# Minibinder variants against ribosomal RNA small subunit methyltransferase E

The target was ribosomal RNA small subunit methyltransferase E from Bacillota.

Target sequence: MTKEQTHHIRRVMRMQQGDVIRVADNSGRVLLAEVEYHQEEAAARVVREVRDRSRTSVELILAQGMIKGEKWDYLLQKSAELGVAEIIPFVSSRCVVKIKDEKSEKKIVRWNKILCEACEQCKRSTLVRLQPPCTFSQLSQIDADLRLIAYEDADCKSERLCEVLRAHPSPKRVLMVVGSEGGFSADEVEALTASGFHRVSLGGRILRAETAAISLLNSIEFYYDMAGEKDEDDI

Starting binder sequence: GKIMNIPFQEVPIDEDYKDVDLVLYYAEAPEDDVVLAIFNKKKNILILHAVKIPYTEDFEEKVRKKGNELLKKYIEKLKQ

Predicted starting complex, target first:
């Protein structure tokens, strides 16, 4: 029994005696453990604890207006690769996707599998928390140290992303709201800005929803990672 | 040797088996395999198992149940 389990774990792990696993959990603990196979036991002996380098400098929360089909699956996968901590799907007035259709337990399970596989493939140490789909109006209730809504507007009311980030040098949690293919109505943008969201421009060009999400995740991560190093070089 | 990054999550331990020195983890692997790990803090060792657990709506409950079954067997083995 245990001997058969040892053979199974070897096949699953594809690791040899003395190879090292890097065990990372959601607590920020990272252990290096050396694999030891015995006839009736597969084990890994912890040899040291190390810093988790795969974690982002800030906790990135993406509230994403639902988009259709393959683009949604792609967005989940790439968001995981870019270090997103939490995804909050939502429906808004211009969204083609209906909230009732997207709350199915089957769909939530499938989406979690996509996220989990992406986390494993990109070797990140933390999983993505996927929330059930909600309505746009519920977004104002989400707490974060910095709350952003991506909106390109000809009236130039949107702040530049870099200026907003510079004004918030040390957030722990950043919430970014990105619309579906149809974008936002003016009333929707006003509702969030009235509740304290910063309305930001991503560069003045109209991006597809998935492009905007990817761009925003990467830009915020890069900015806060660079800001930590800038203090050492700034003389 | 080579280093593999494995994203483990903590699994709740049933009240009957709680021990301050034991932690139960799981990680997903290809083809519906799940790696269950019992971390023994006193011995500084992870005990590893692979099991098949399909990714369905009750996945987390199945992982918890299977993990605690293995933990029970491990605890009994330690008493010997």
């Amino acid at each position: 029994m245990t001997k058969e389990q040892t053979h199974h774990i070897r096949r699953v792990m594809r690791m040899q005696q003395g190879d090292v696993i890097r065990v990372a959990d959601n607590s920020g603990r990272v252990l290096l453990a050396e694999v030891e196979y015995h006839q009736e036991e597969a084990a890994a002996r912890v040899v040291r604890e190390v810093r988790d380098r795969s974690r982002t400098s800030v906790e990135l929360i993406l509230a994403q207006g639902m988009i259709k089909g393959e683009k949604w699956d792609y967005l989940l996968q790439k968001s995981a690769e870019l270090g997103v901590a939490e995804i909050i799907p939502f429906v808004s007035s211009r969204c083609v996707v209906k909230i009732k259709d997207e709350k199915s337990e089957k769909k939530i399970v499938r989406w979690n599998k996509i996220l989990c596989e992406a986390c494993e493939q990109c070797k990140r140490s933390t999983l993505v928390r996927l929330q059930p789909p909600c309505t746009f109006s519920q977004l104002s209730q989400i707490d974060a140290d910095l709350r952003l809504i991506a909106y390109e507007d000809a009236d130039c009311k949107s702040e530049r992303l870099c200026e907003v980030l510079r004004a918030h040098p040390s957030p722990k949690r950043v919430l970014m709201v990105v619309g579906s293919e149809g974008g936002f109505s003016a009333d929707e943008v006003e509702a969030l800005t009235a509740s304290g969201f910063h309305r930001v421009s991503l560069g003045g060009r109209i991006l597809r929803a998935e492009t905007a999400a990817i761009s925003l995740l990467n830009s915020i991560e890069f900015y806060y990672d660079m800001a930590g190093e800038k203090d050492e070089d700034d003389i | 040797g080579k280093i593999m990054n494995i994203p483990f999550q903590e699994v709740p331990i049933d009240e009957d088996y709680k021990d301050v020195d034991l932690v139960l983890y799981y990680a997903e692997a290809p083809e519906d395999d799940v790696v269950l790990a019992i971390f023994n803090k006193k011995k500084n060792i992870l005990i590893l198992h692979a099991v098949k657990i399909p990714y369905t709506e009750d996945f987390e409950e199945k992982v918890r149940k299977k993990g605690n079954e293995l933990l029970k067997k491990y605890i009994e083995k330690l008493k010997q």

All structures and outcomes below came from computation, with nothing measured in a laboratory.

## G1L+L48G

G1L+L48G was predicted to be severely damaging, so the starting binder remained the working design. Binder G1 had only grazed target G18 and D19, whereas L48, in strand 4, had rested against target I9, A42 and A43 and paired backbones with A42. The variant could not be placed reliably on the target. Losing the leucine's hydrophobic packing was the likelier cause, though neither mutation was tested alone.

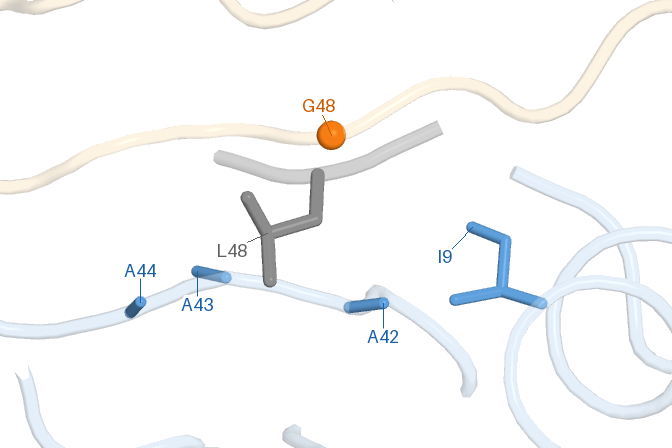
L48G near target I9, A42 and A43, with the old side chain gray, the new one orange and target residues blue. Here and below, any dashes link polar atoms that lie close in one sampled model; the description keeps to bonds found in a majority of the models.

## K2N+E28D

K2N+E28D was computed to be neutral and was not kept. At binder loop position 2, asparagine retained backbone pairing with target V20 but gave up the lysine's contacts with target R14 and D19. Position 28, in strand 2, scarcely reached the target with either acid.

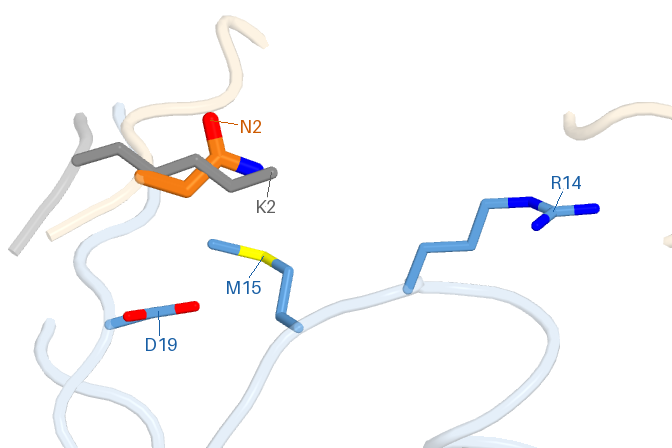
K2N beside target R14, M15 and D19.

## N44W

N44W was predicted to be tolerated, leaving the working design unchanged. The asparagine, in binder strand 4, had hydrogen-bonded to the backbone of target V46 through both its side chain and its own backbone. Tryptophan lost the side-chain bond but lay against target R48 as well as V46.

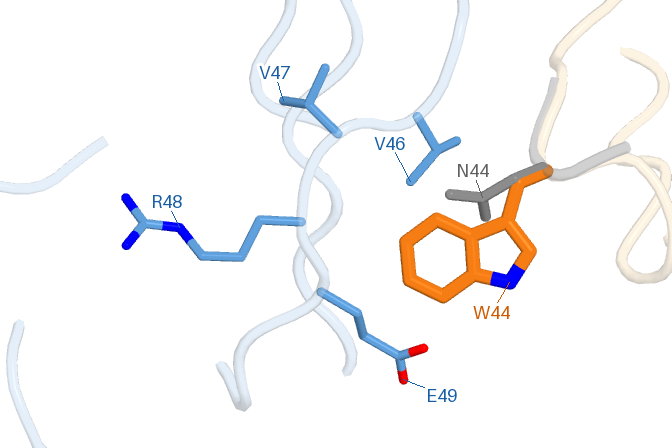
N44W alongside target V46 and R48.

## K2R

K2R made no appreciable computed difference and was set aside. Arginine, long and positive like lysine, preserved the hydrogen bonds to target R14, D19 and V20, although packing against D19 lapsed.

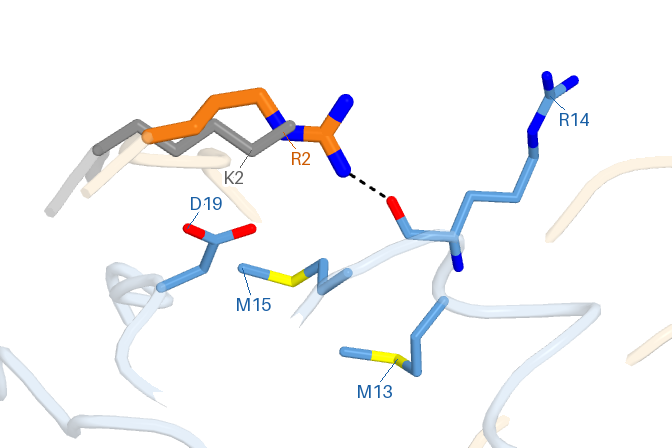
K2R near target R14, M15 and D19.

## Y25K+N44I

Y25K+N44I was computed to be strongly unfavorable and was dropped. Y25, in binder strand 2, had packed against and hydrogen-bonded to target D25, while N44 had held target V46. A lysine might seem a natural partner for aspartate, but no dependable complex emerged, leaving no new contacts to show which mutation was responsible.

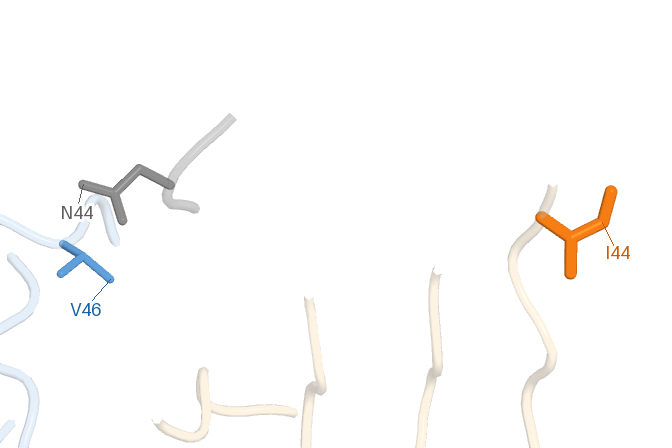
N44I near target V46, with the variant superimposed on the working design's pose.

## N44I

Alone, N44I was predicted to be damaging and was rejected. The setback was smaller than the pair's, suggesting that Y25K had added harm. Isoleucine kept backbone pairing and packing with target V46 but lost the side-chain hydrogen bond. Since tryptophan had lost that bond without penalty, a more plausible cause was isoleucine's branching at the beta carbon, close to the backbone.

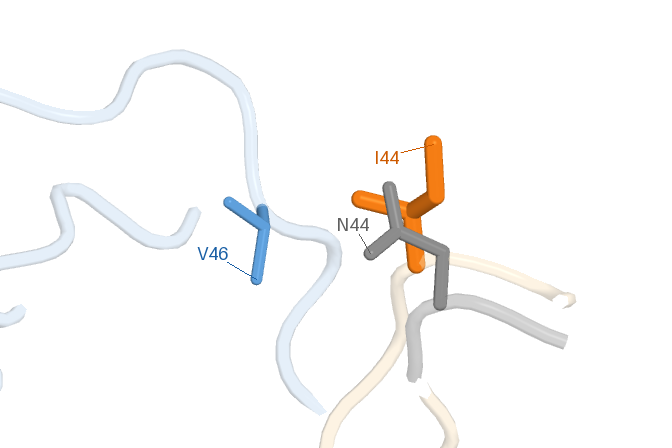
N44I next to target V46.

## N5E+E28Y

The prediction for N5E+E28Y was neutral, and neither mutation was retained. In binder strand 1, glutamate turned a hydrogen bond with target R22 into a salt bridge and stayed against target K123. The tyrosine settled onto target C116, while binder I47 lost touch with target E41. Attractive new contacts thus brought no net gain.

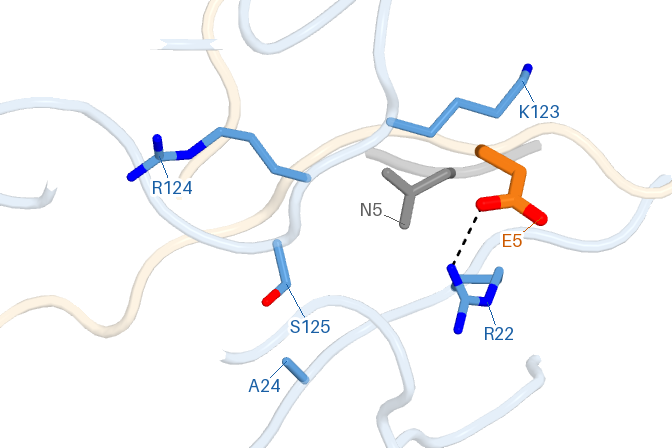
N5E beside target R22 and K123.

## Y25G+V35Y

Y25G+V35Y was predicted to be tolerated but was not adopted. Glycine abandoned target D25, and the tyrosine in binder strand 3 met target V12 and M13 where valine had met I9 and M13. Nearby packing shifted too, with binder L48 leaving target I9. The Y25 contacts were dispensable here, hinting that the trouble with Y25K had come from introducing lysine, although V35Y could have compensated for their loss.

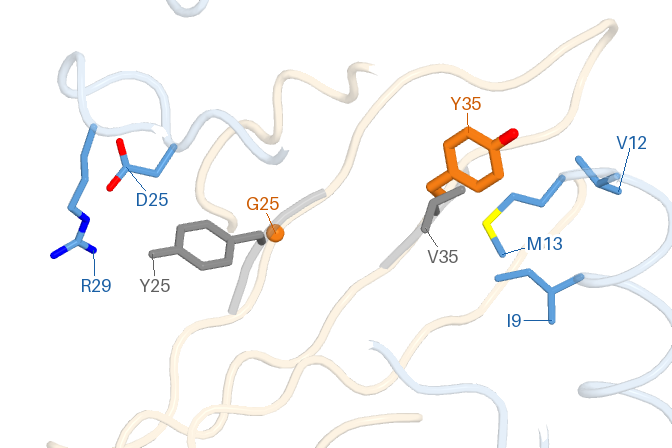
V35Y and Y25G with target I9, V12, M13 and D25.

## L48Q+A50P

L48Q+A50P was computed to be highly unfavorable and was discarded. Both strand 4 residues had touched target I9, with binder A50 also fitting against target H8 and V12. No trustworthy binding arrangement was found. Glutamine probably suited this largely hydrophobic patch poorly, and proline, lacking a backbone amide hydrogen, may have disrupted the strand. Their effects could not be separated.

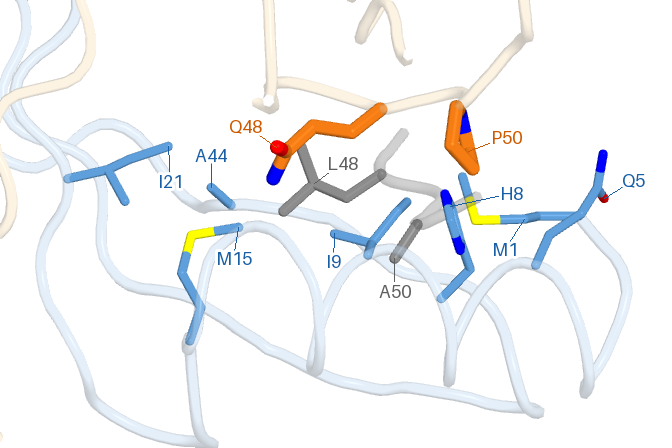
L48Q and A50P near target H8, I9 and A44.

## P7F+L46Y

P7F+L46Y was predicted to be advantageous and became the working design. The proline in binder strand 1 had rested on target E120. Phenylalanine reached much further, contacting target A24, N26, C119, E120 and S125 through L127. Its backbone also hydrogen-bonded to target E120, consistent with regaining the amide hydrogen that proline lacks.

In strand 4, tyrosine kept backbone pairing with target A44 while moving the side-chain packing from A44 to target V23 and V46. Elsewhere, binder E28 and E57 gained salt bridges to target K113 and K106, respectively, and binder N44 lost its side-chain hydrogen bond. Better filling of the site around position 7 was an appealing explanation, but the credit belonged to the pair.

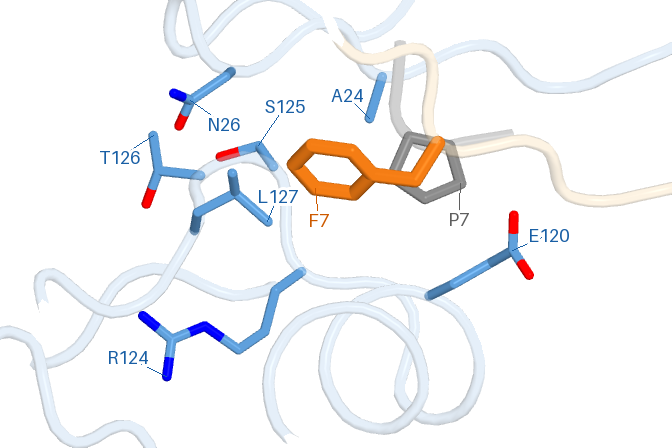
P7F among target A24, N26, E120 and S125 through L127.

## I6M+Y55I

Against the new working design, I6M+Y55I was computed to be neutral and was not kept. Methionine in binder strand 1 maintained backbone bonds to target R22 and A24 and contact with I21, but lost target M13. At loop position 55, isoleucine retained target K113 and released V109. Some packing at these positions therefore appeared expendable.

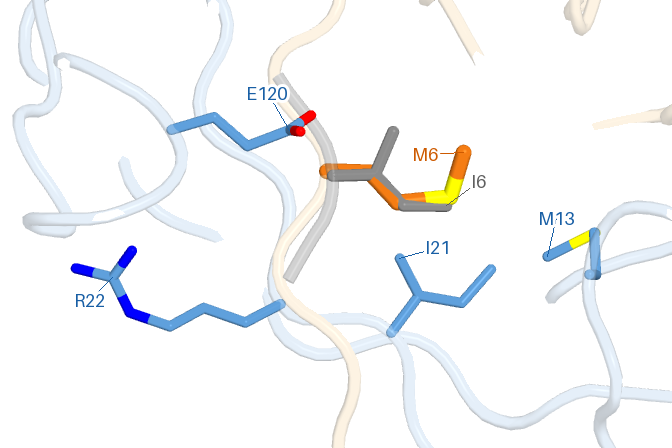
I6M near target M13, I21 and R22.

## H49A

H49A was predicted to be tolerated, and the working design stood. The histidine in binder strand 4 had leaned on target M1, which alanine only brushed. The bridge from binder E57 to target K106 also disappeared, suggesting that neither contact contributed much.

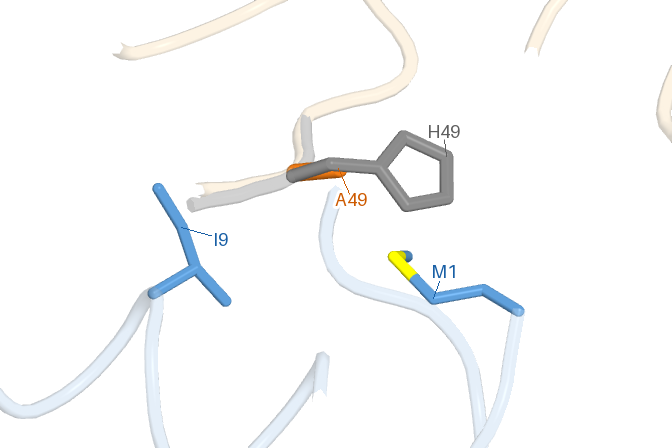
H49A beside target M1 and I9.

## I47R

The computed effect of I47R was negligible, so isoleucine stayed. In binder strand 4, arginine replaced packing against target E41 with a salt bridge. The cost of drawing charged groups away from water, or the accompanying loss of contacts with target C116 and K106, may have offset the attraction.

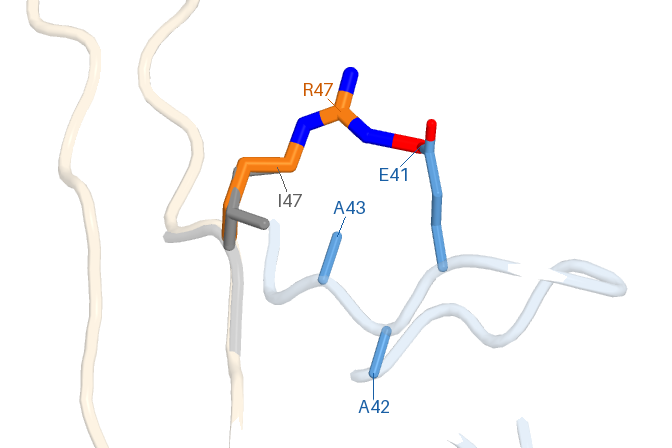
I47R alongside target E41, A42 and A43.

## N44Y

N44Y was predicted to be tolerated without being carried forward. Tyrosine lay against target R45 and gave up both packing and backbone pairing with target V46. Binder M4 also lost its backbone bond to target V20. As with tryptophan, position 44 seemed to have room for an aromatic ring.

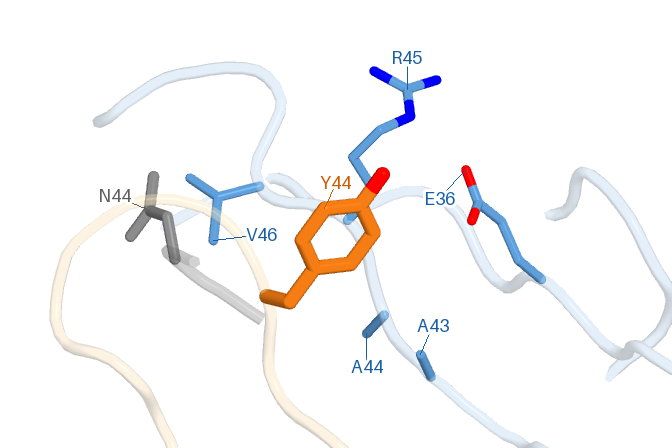
N44Y near target R45 and V46.

## A27K

A27K was computed to be favorable and joined P7F+L46Y in the working design. The alanine in binder strand 2 had made no lasting contact with the target, whereas lysine formed a salt bridge with target E120, the helix residue also engaged by binder F7. Its length and positive charge probably explained the gain, which came despite lost packing against target M13 and K106.

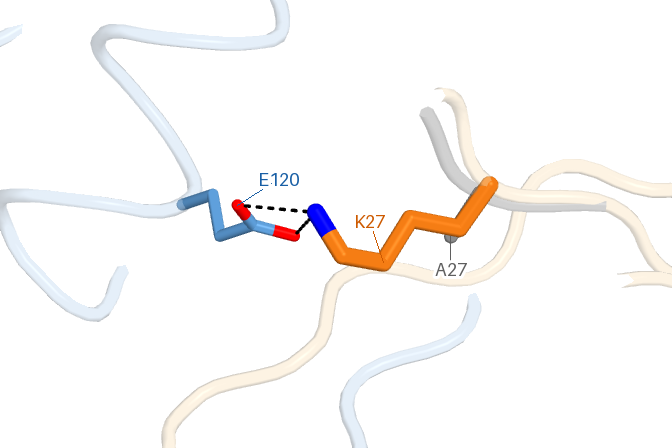
A27K with target E120.

## N44E

N44E was computed to be neutral and was passed over. Glutamate reproduced the asparagine's backbone pairing and packing with target V46, and its charge found no partner.

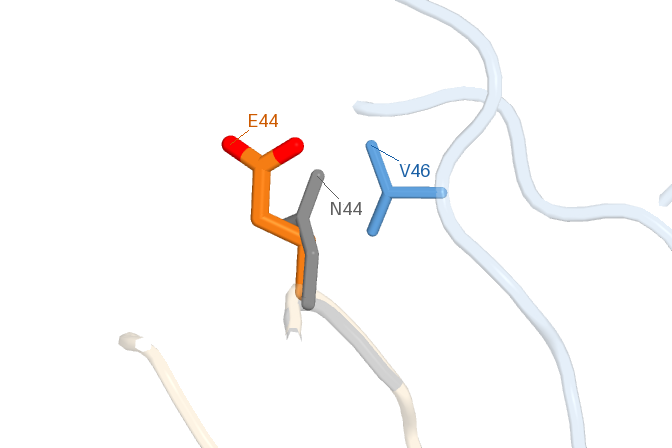
N44E next to target V46.

## N5E+N44V

N5E+N44V was predicted to be very damaging and was rejected. Binder E5 formed salt bridges with target R22 and K123, where asparagine had only leaned on K123, and valine preserved the contacts with target V46. However, hydrogen bonds from binder F7 to target E120 and from binder Y25 to target D25 were lost.

Valine shares isoleucine's beta branching, and N5E had been tolerated alongside E28Y, so suspicion fell on N44V. The working design had changed since then, however, and N5E could not be cleared.

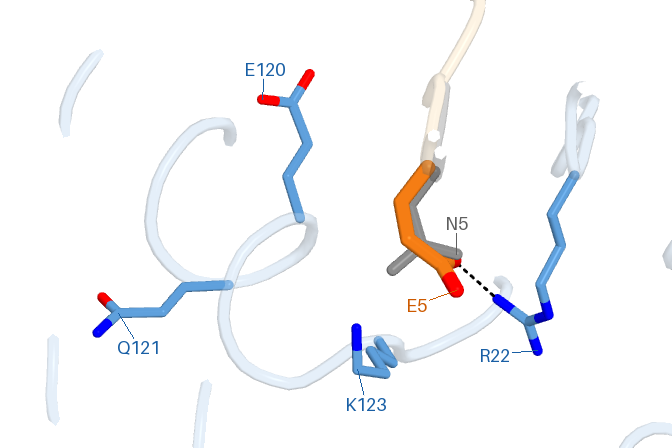
N5E among target R22, E120 and K123.

## N68D

N68D was computed to be unfavorable, so asparagine remained. In the binder's helix, neither side chain made a persistent contact with the target, and the contacts did not explain the result.

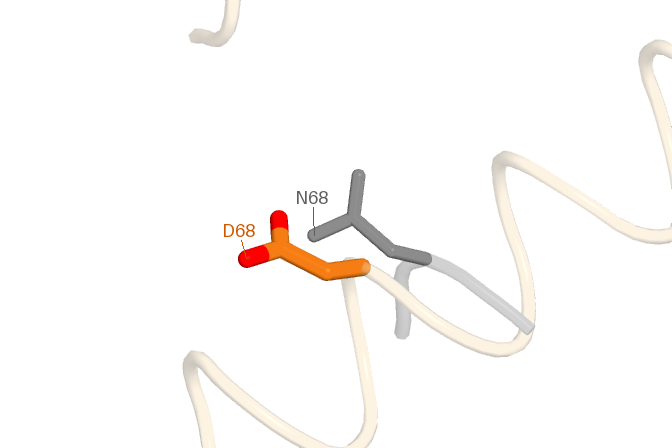
N68D, with no target residue near enough to be drawn.

## The final design

The best design carried P7F+A27K+L46Y and was predicted to be far more favorable than the starting binder, with a confidently modelled interface.

Final binder sequence: GKIMNIFFQEVPIDEDYKDVDLVLYYKEAPEDDVVLAIFNKKKNIYILHAVKIPYTEDFEEKVRKKGNELLKKYIEKLKQ

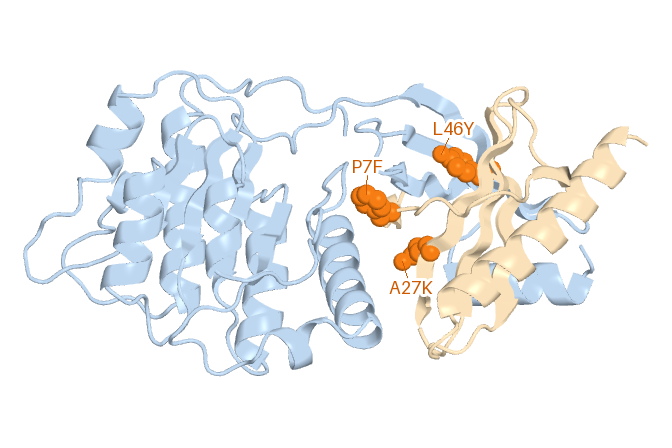
The whole final complex, with the target pale blue, the binder pale orange and the side chains changed by P7F+A27K+L46Y as orange spheres.

## What this target wanted from a binder

The predictions favored an interface built on backbone pairing, with binder strand 1 along target V20, R22 and A24, and strand 4 along target A42, A44 and V46. On that framework they preferred aromatic residues at binder positions 7 and 46, tested only together, and a long positive side chain at 27 to reach target E120. They also supported keeping hydrophobic L48 and small A50 against the target helix around I9, though that evidence came from paired mutations.

Binder positions 2, 6, 28, 35, 47, 49 and 55 accepted the substitutions tried, and an added salt bridge did not reliably help. The predictions argued against beta-branched residues at binder position 44 and aspartate at 68 and, with less certain attribution, against lysine at 25, glycine or glutamine at 48, and proline at 50.